Nanobody substitutions against multiple RNA-binding domain-containing protein 1-like

The binder, a 118-residue nanobody, covers a surface formed by two helical stretches, a strand and adjoining loops. Hydrophobic side chains lie there among charged residues and accessible backbone groups. The target is multiple RNA-binding domain-containing protein 1-like from Pentapetalae, possibly a single domain of it.

Target sequence: MLSFVLQSRSLFVKNLNFKTSDEALRKYFSEQIKEGKVLSVRVKKHLKNGKNVSMGFGFLELDSVETAANVCRDLQGTVLDGHALILQLCHAKKDDQVRKNVDKDR

Starting binder: QVQLVESGGGLVQAGGSLRLSCAASGSTSNIIMVGWYRQAPGKERELVAAIRIKTGTTYYADSVKGRFTISRDNAKNTVYLQMNSLKPEDTAVYYCAAKVYGTADFYWGQGTQVTVSS

Predicted complex (target, then binder):
């Protein structure tokens, strides 16, 4: 398990208020991070009764592995839209594929 | 290193008001957010109000909206909680807490007792 985990530029963001939009999530992190840039954000949604509704979690991609680690540490438990955020460094498929390819090196 | 010192707690009749203060010292330029939390006997600690230092953006728990106001005084490195129209269910130990760059943990004050008599 641990041998497949790369340092990630992605964060899993949990405990989002269902009303928190992609725009609110991006704004929050862009305003609060000390160094680095937010490359992308996405609130996970599903179809319920004909509407796209938030699942209460999302993903954040930062400009570097160090930025992601710092954000995960620094903004852990801070409040957005009334909810204390739970942040976790993400084990993204892209990062796994890059590490897997490097490790395989043929 | 951030130290937080709360003050302003006490005994008050229902319908009354109190203002809590949370004075911060140390590396205060690194504070991201200050929150007021409370814990009543036999209950879990709960967030009451929070303020993001950089933007001034505030949050309030539904149970206190319209009655409590969080604010800051940048010159004094102090965050306040103005509590109006107090109710017996507001009785709790109130803590201020700060989230700071460079650590995953919150810094907590010692707590101040608020008691609202009916």
């Amino acid at each position: 398990m641990l041998s497949f985990v790369l340092q990630s530029r992605s964060l899993f963001v949990k405990n989002l208020n269902f009303k928190t939009s992609d725009e609110a999530l991006r704004k929050y992190f862009s305003e609060q991070i000390k160094e680095g840039k937010v490359l992308s954000v996405r609130v996970k949604k599903h179809l319920k009764n004909g509407k796209n509704v938030s699942m209460g979690f999302g993903f954040l991609e930062l400009d570097s592995v160090e930025t992601a680690a710092n954000v995960c540490r620094d903004l852990q438990g801070t409040v957005l839209d009334g909810h204390a955020l739970i942040l976790q460094l993400c084990h993204a498929k892209k990062d796994d594929q890059v590490r897997k390819n490097v490790d395989k090196d043929r | 290193q951030v130290q937080l010192v709360e003050s302003g707690g006490g005994l008050v009749q229902a319908g009354g008001s109190l203002r809590l203060s949370c004075a911060a010292s140390g590396s205060t330029s690194n504070i991201i957010m200050v929150g007021w939390y409370r814990q009543a006997p036999g209950k879990e600690r709960e967030l009451v109000a929070a303020i993001r230092i950089k933007t001034g953006t505030t949050y309030y728990a539904d149970s206190v909206k319209g009655r409590f106001t969080i604010s800051r005084d940048n010159a004094k490195n102090t965050v306040y909680l103005q509590m109006n129209s107090l109710k017996p269910e507001d009785t709790a130990v109130y803590y201020c807490a700060a989230k700071v760059y460079g650590t995953a943990d919150f810094y907590w004050g010692q707590g101040t007792q608020v008691t609202v008599s009916s």

All structures and changes in binding here are computed, not measured. Numbering runs sequentially along each chain and follows no antibody scheme. Every mutant is made from the best design so far.

1. K99R, V100Y and T103D alter CDR3. Binder K99 hydrogen-bonds to the backbone of target R73 and D74 and lies against Q76 and T78. V100 grazes target D74, and T103 grazes R73 and D74. Carrying all three, the binder is predicted to bind far worse than the start. No reliable pose emerges. Arginine may fit the lysine's site poorly, but the three effects cannot be separated.

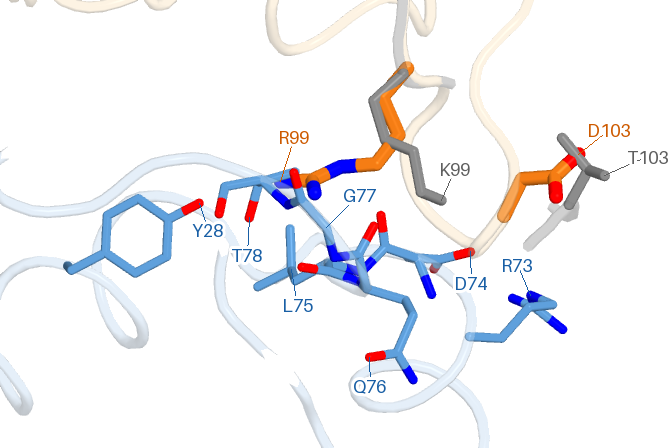
K99R and T103D on the earlier pose near target R73, D74, Q76 and T78, with old side chains gray, new ones orange and target residues blue. Here and below, any dashes link polar atoms that lie close in one sampled model; only those that persist from model to model count as bonds in the text.

2. Y59L replaces a CDR2 tyrosine resting on target V79 and G82. If the binder is given this leucine, it is expected to bind far worse. The model cannot place it with confidence, which suggests that this patch needs a broad, flat ring.

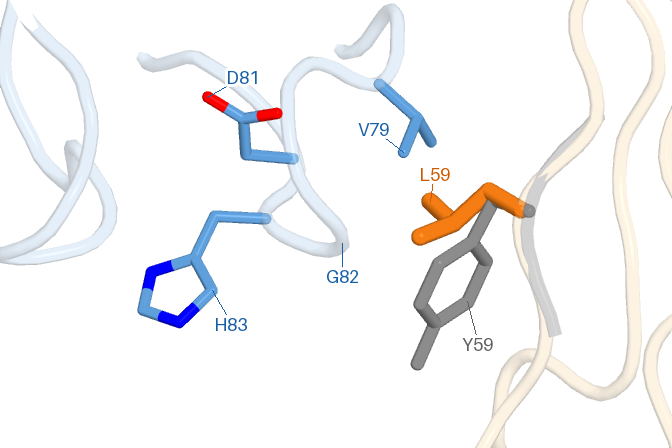
Y59L on the earlier pose, beside target V79 and G82.

3. R52Y in CDR2 joins Y101L and A104P in CDR3. Binder R52 leans on target Y28, and A104 brushes target R73. Y101 hydrogen-bonds to the target's Q32 backbone and contacts K34 and D74. Once these substitutions are made, the predicted grip is far looser. With no dependable structure, none can be blamed individually.

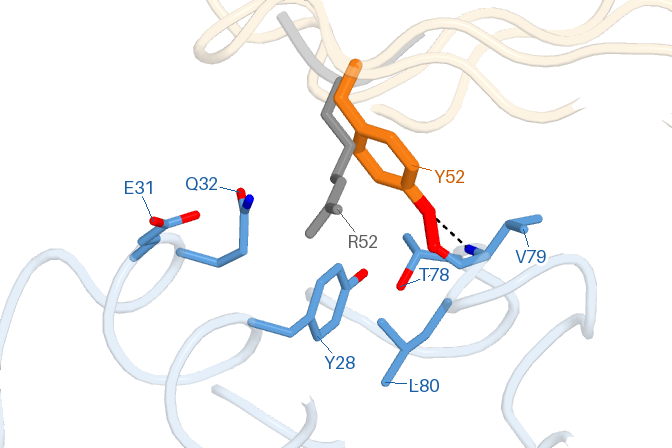
R52Y with target Y28, Q32, T78 and V79.

4. V100T changes a CDR3 valine that only grazes target D74. Carrying it, the binder is predicted to bind better, and this mutant becomes the best design so far. T100 still hardly reaches D74, but binder A104 now packs against target R73. Threonine, similar in shape but more polar, may subtly adjust the loop.

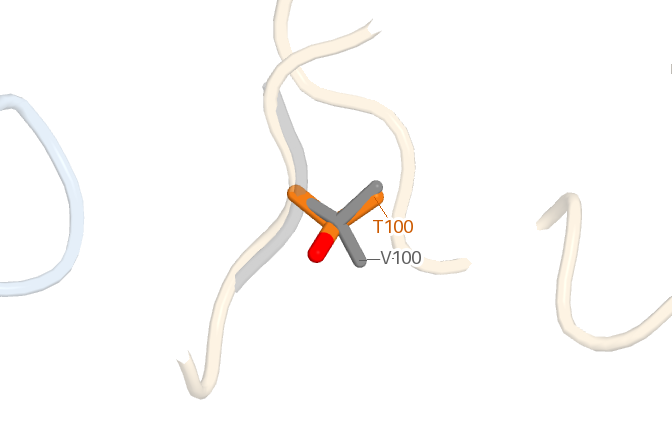
V100T, with no target residue close enough to draw.

5. Y101W enlarges the CDR3 ring that contacts target K34 and D74 and bonds to the Q32 backbone. Given tryptophan, the binder is expected to bind far worse. No trustworthy pose is found, perhaps because the double ring is too bulky for this site.

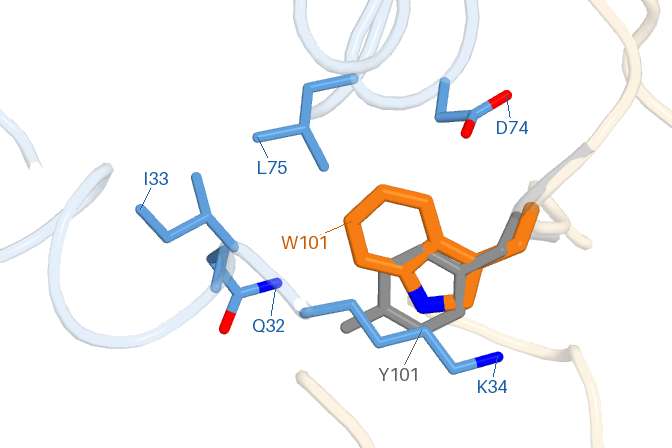
Y101W among target Q32, K34 and D74.

6. A104L lengthens the CDR3 alanine lying against target R73. Once it is made, the modelled grip is much weaker than that of the best design so far. L104 loses R73 and only skims target Q76 and I86, so the larger side chain probably cannot sit where the methyl group does.

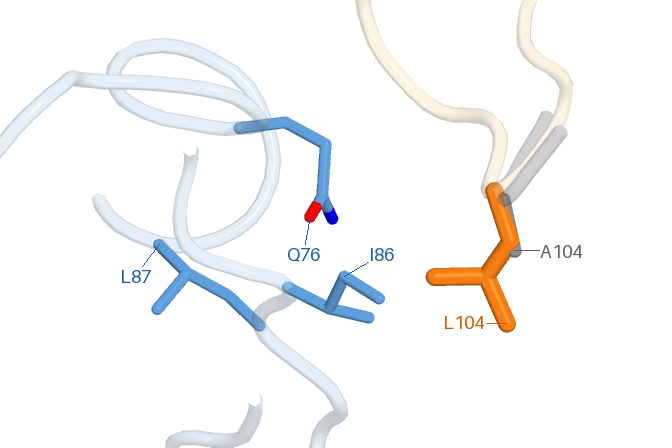
A104L near target Q76 and I86, with the old binder laid onto the new pose.

7. I32G removes a CDR1 side chain that presses on target D74 and L75. Carrying glycine, the binder is predicted to bind far worse, and its placement is uncertain. The likely costs are lost hydrophobic cover over L75 and a floppier loop.

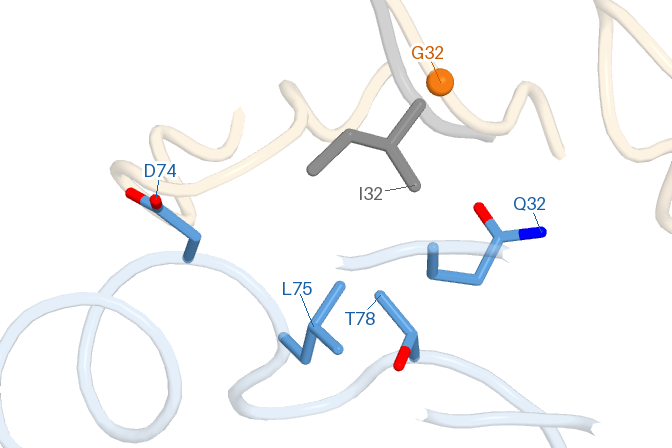
I32G on the earlier pose, facing target D74 and L75.

8. T55I in CDR2 comes with Y101F and T103S. Binder T55 lightly touches target E31 and Q32, T103 brushes target R73 and D74, and Y101 engages target Q32, K34 and D74. If given this set, the binder is expected to bind far worse. I55 packs against E31, F101 keeps its packing but drops the Q32 hydrogen bond, and S103 stays peripheral. Elsewhere, binder R52 gains target Q32, A104 leaves target R73, and K54 loses its bond to the target's E31 backbone. Isoleucine may disturb the neighbouring K54, though this mutant does not isolate that effect.

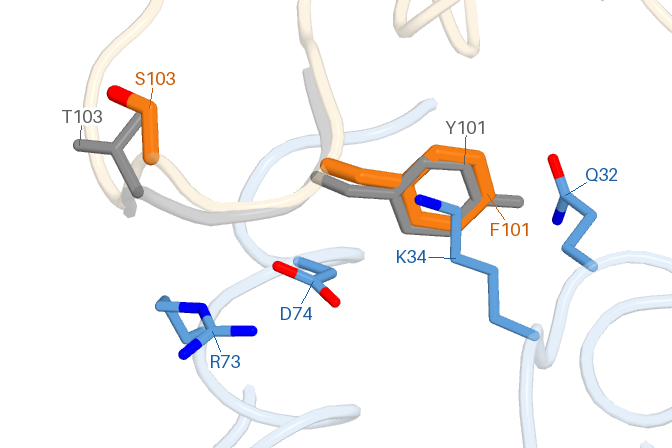
Y101F and T103S with target Q32, K34, R73 and D74.

9. T103I replaces the CDR3 threonine at the fringe of target R73 and D74. Once it is made, the computed grip is far looser, with no settled pose. A larger, wholly nonpolar side chain may be ill suited to this charged edge.

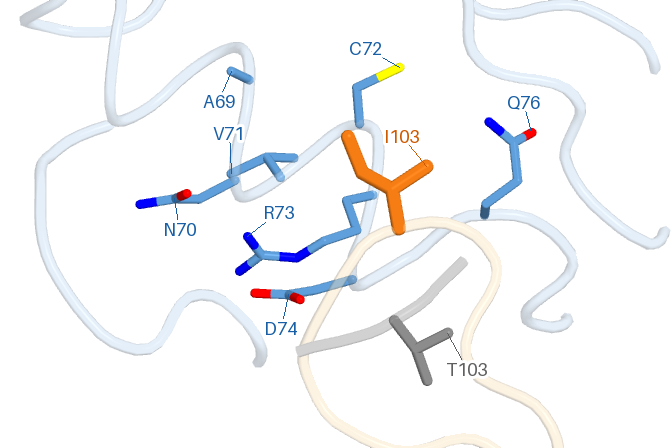
T103I on the earlier pose, near target N70, R73 and D74.

10. F106M exchanges the CDR3 ring lying over target G77. Carrying methionine, the binder is predicted to bind far worse and cannot be positioned reliably. Glycine leaves the strand's backbone exposed, and a flat ring probably covers it better than a flexible chain.

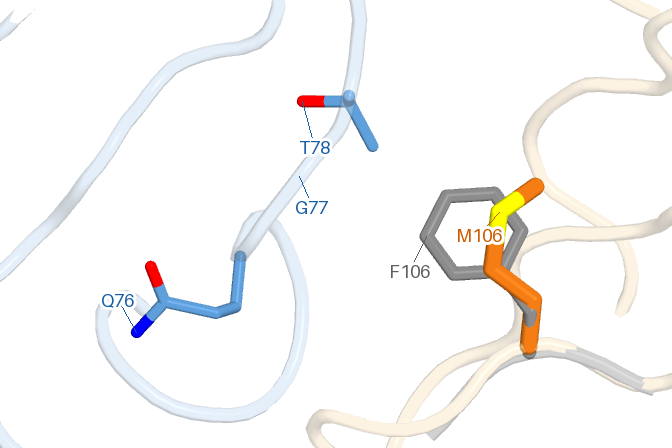
F106M on the earlier pose, over target Q76, G77 and T78.

11. R52Y, now alone, replaces the CDR2 arginine that leans on target Y28. If the binder is given this tyrosine, it is expected to bind better, and the substitution is carried forward. Y52 packs against target Y28, Q32 and T78 and hydrogen-bonds to Y28 and the V79 backbone, while binder T55 settles on target E31. The ring seems to bridge helix and strand. In hindsight, mutant 3 probably suffers from Y101L, A104P or both.

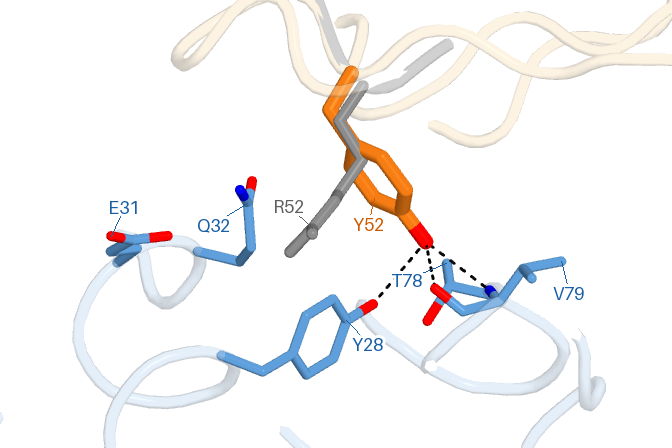
R52Y amid target Y28, Q32, T78 and V79.

12. Y101N, G102M and F106A all fall in CDR3. Y101 engages target Q32, K34 and D74, the G102 backbone hydrogen-bonds to target D74, and F106 covers target G77. Once these are made, the predicted hold is far weaker, and no credible complex forms. Losing two rings and crowding a glycine position could each contribute.

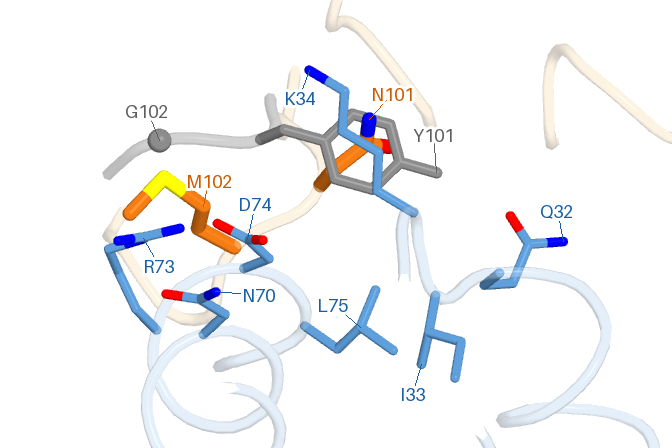
Y101N and G102M on the earlier pose, by target Q32, K34 and D74.

13. Y101R, A104N and F106L replace the same two rings and the alanine against target R73. Carrying them, the binder is predicted to bind far worse. Its pose is unresolved, so the cause is open, although arginine would bring positive charge close to target K34.

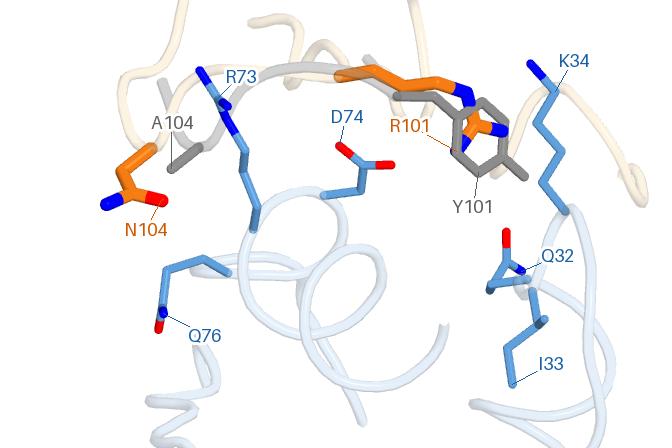
Y101R and A104N with target K34, R73 and D74.

14. Y52Q, A104G and F106I change the tyrosine spanning target Y28, Q32, T78 and V79, plus the residues on target R73 and G77. Given these, the binder is expected to bind far worse, with no convincing placement. Thinning three packing contacts at once is a plausible cause.

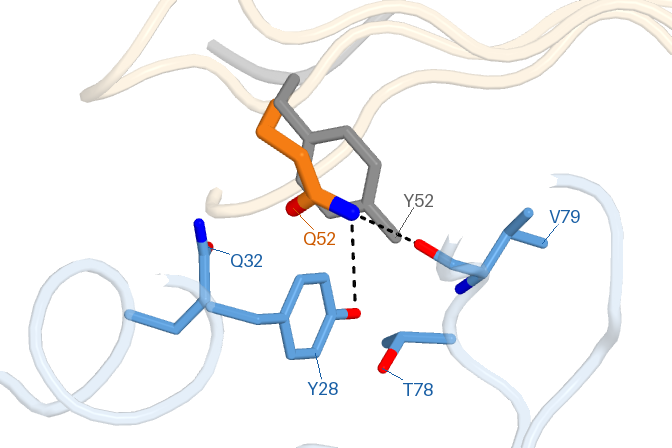
Y52Q with target Y28, Q32, T78 and V79.

15. N30S shortens a CDR1 asparagine that hydrogen-bonds to target K34 in the starting design but by now only grazes it. Once it is made, the modelled grip is about as tight as before, and N30 stays. S30 makes no persistent contact, suggesting that this position contributes little.

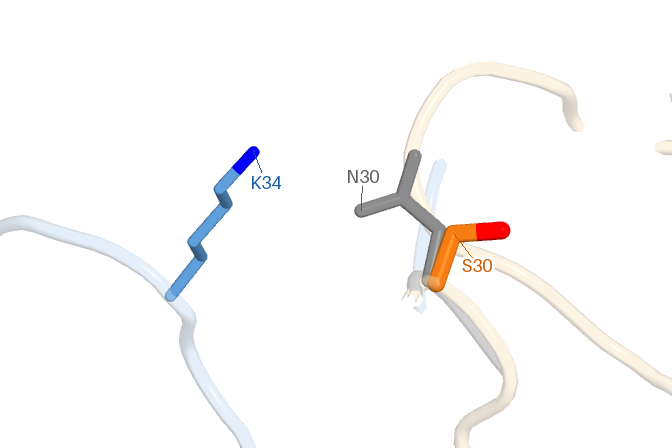
N30S beside target K34.

16. Y52F and I53F in CDR2 accompany T103S. Binder Y52 hydrogen-bonds to target Y28 and the V79 backbone, I53 has no lasting contact, and T103 brushes target R73 and D74. Carrying all three, the binder is predicted to bind better and becomes the best design so far. F52 gives up both bonds yet packs against target Y28, Q32, T78 and V79, so the hydroxyl appears dispensable. F53 has no steady contact, S103 remains marginal, and binder A104 loses its packing on R73. The contacts do not clearly explain the gain, and no single substitution can be credited.

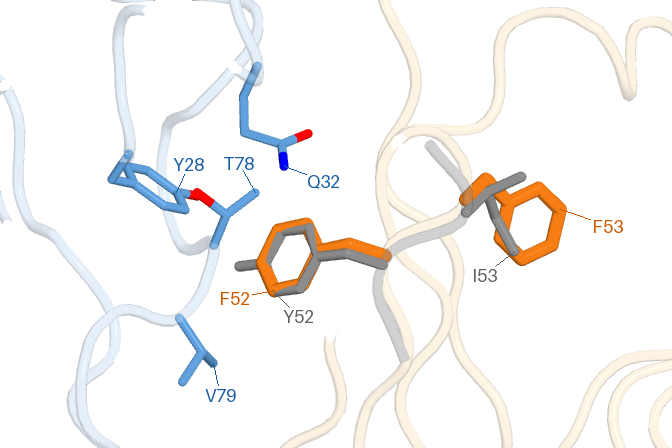
Y52F and I53F with target Y28, Q32, T78 and V79.

17. K54L replaces a CDR2 lysine that hydrogen-bonds to the backbone of target E31 and I33. If given leucine, the binder is expected to bind far worse. L54 merely skims target E31 and Q32. The lysine's amino group probably caps free carbonyls at the end of the helix, which a hydrocarbon cannot do.

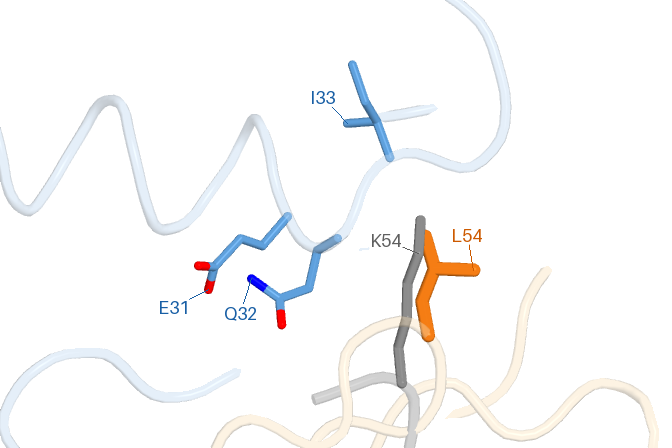
K54L next to target E31, Q32 and I33.

18. Y101F, on its own, removes the hydroxyl from the tyrosine bonded to the target's Q32 backbone. Once it is made, the predicted grip is about equal to that of the best design so far, which keeps Y101. F101 loses the bond but still lies against target K34 and D74, and binder K54 gains packing on target E31. Considered alongside Y101W, this suggests that ring size matters more than the hydroxyl.

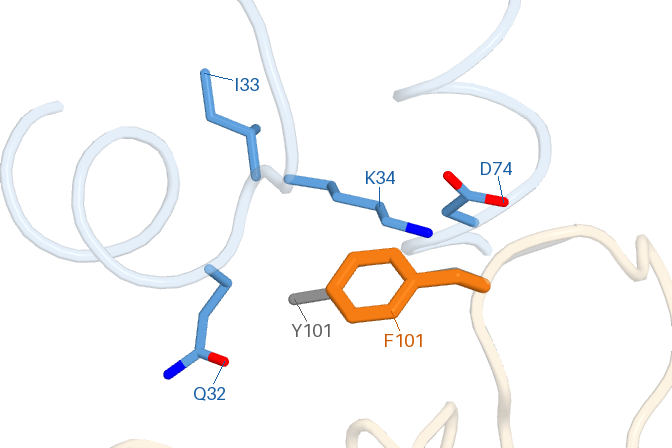
Y101F among target Q32, K34 and D74.

19. Y59F trims the CDR2 tyrosine on target V79 and G82. Carrying it, the binder is predicted to bind much like the best design so far, and Y59 stays. F59 keeps V79 but loses G82. Since leucine fares so poorly here, the aromatic ring is probably what counts.

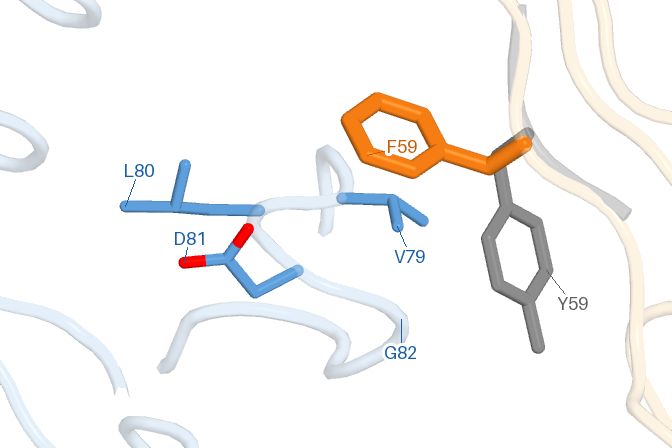
Y59F beside target V79 and G82.

The best design overall is mutant 16, which differs from the start by R52F, I53F, V100T and T103S. It is predicted to bind far better than the start, with a confidently modelled interface.

Final binder: QVQLVESGGGLVQAGGSLRLSCAASGSTSNIIMVGWYRQAPGKERELVAAIFFKTGTTYYADSVKGRFTISRDNAKNTVYLQMNSLKPEDTAVYYCAAKTYGSADFYWGQGTQVTVSS

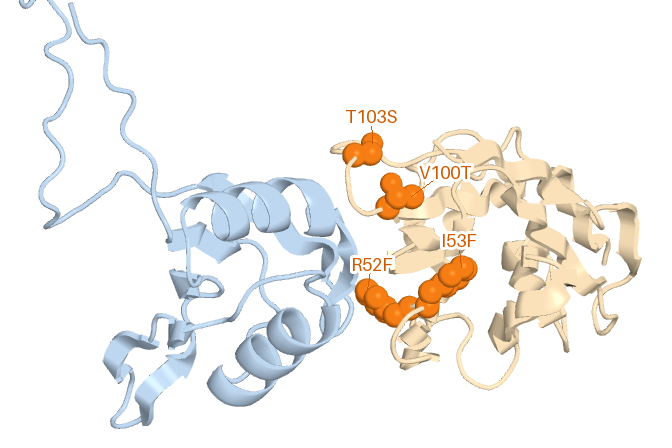
The whole final complex, target pale blue and binder pale orange, with side chains that differ from the start as orange spheres.

Against this target, the predictions favor six-membered aromatic rings at four binder positions: 52 between target Y28, Q32, T78 and V79, 59 on V79, 101 against K34 and D74, and 106 over G77. The tyrosine hydroxyls at 52, 59 and 101 appear optional. They also favor keeping binder I32 on target D74 and L75, and K54 bonded to the target's E31 and I33 backbone. Binder K99 and G102 supply further hydrogen bonds around target D74 but are changed only in combinations, while binder M33 and L47 pack against target V79 and remain untested.

At the CDR3 edge, the predictions favor small side chains: threonine at 100, serine or threonine at 103, and alanine at 104. They argue against bulky hydrophobic residues at 103 or 104, tryptophan at 101, leucine at 54, glycine at 32, and non-aromatic replacements for the interface rings.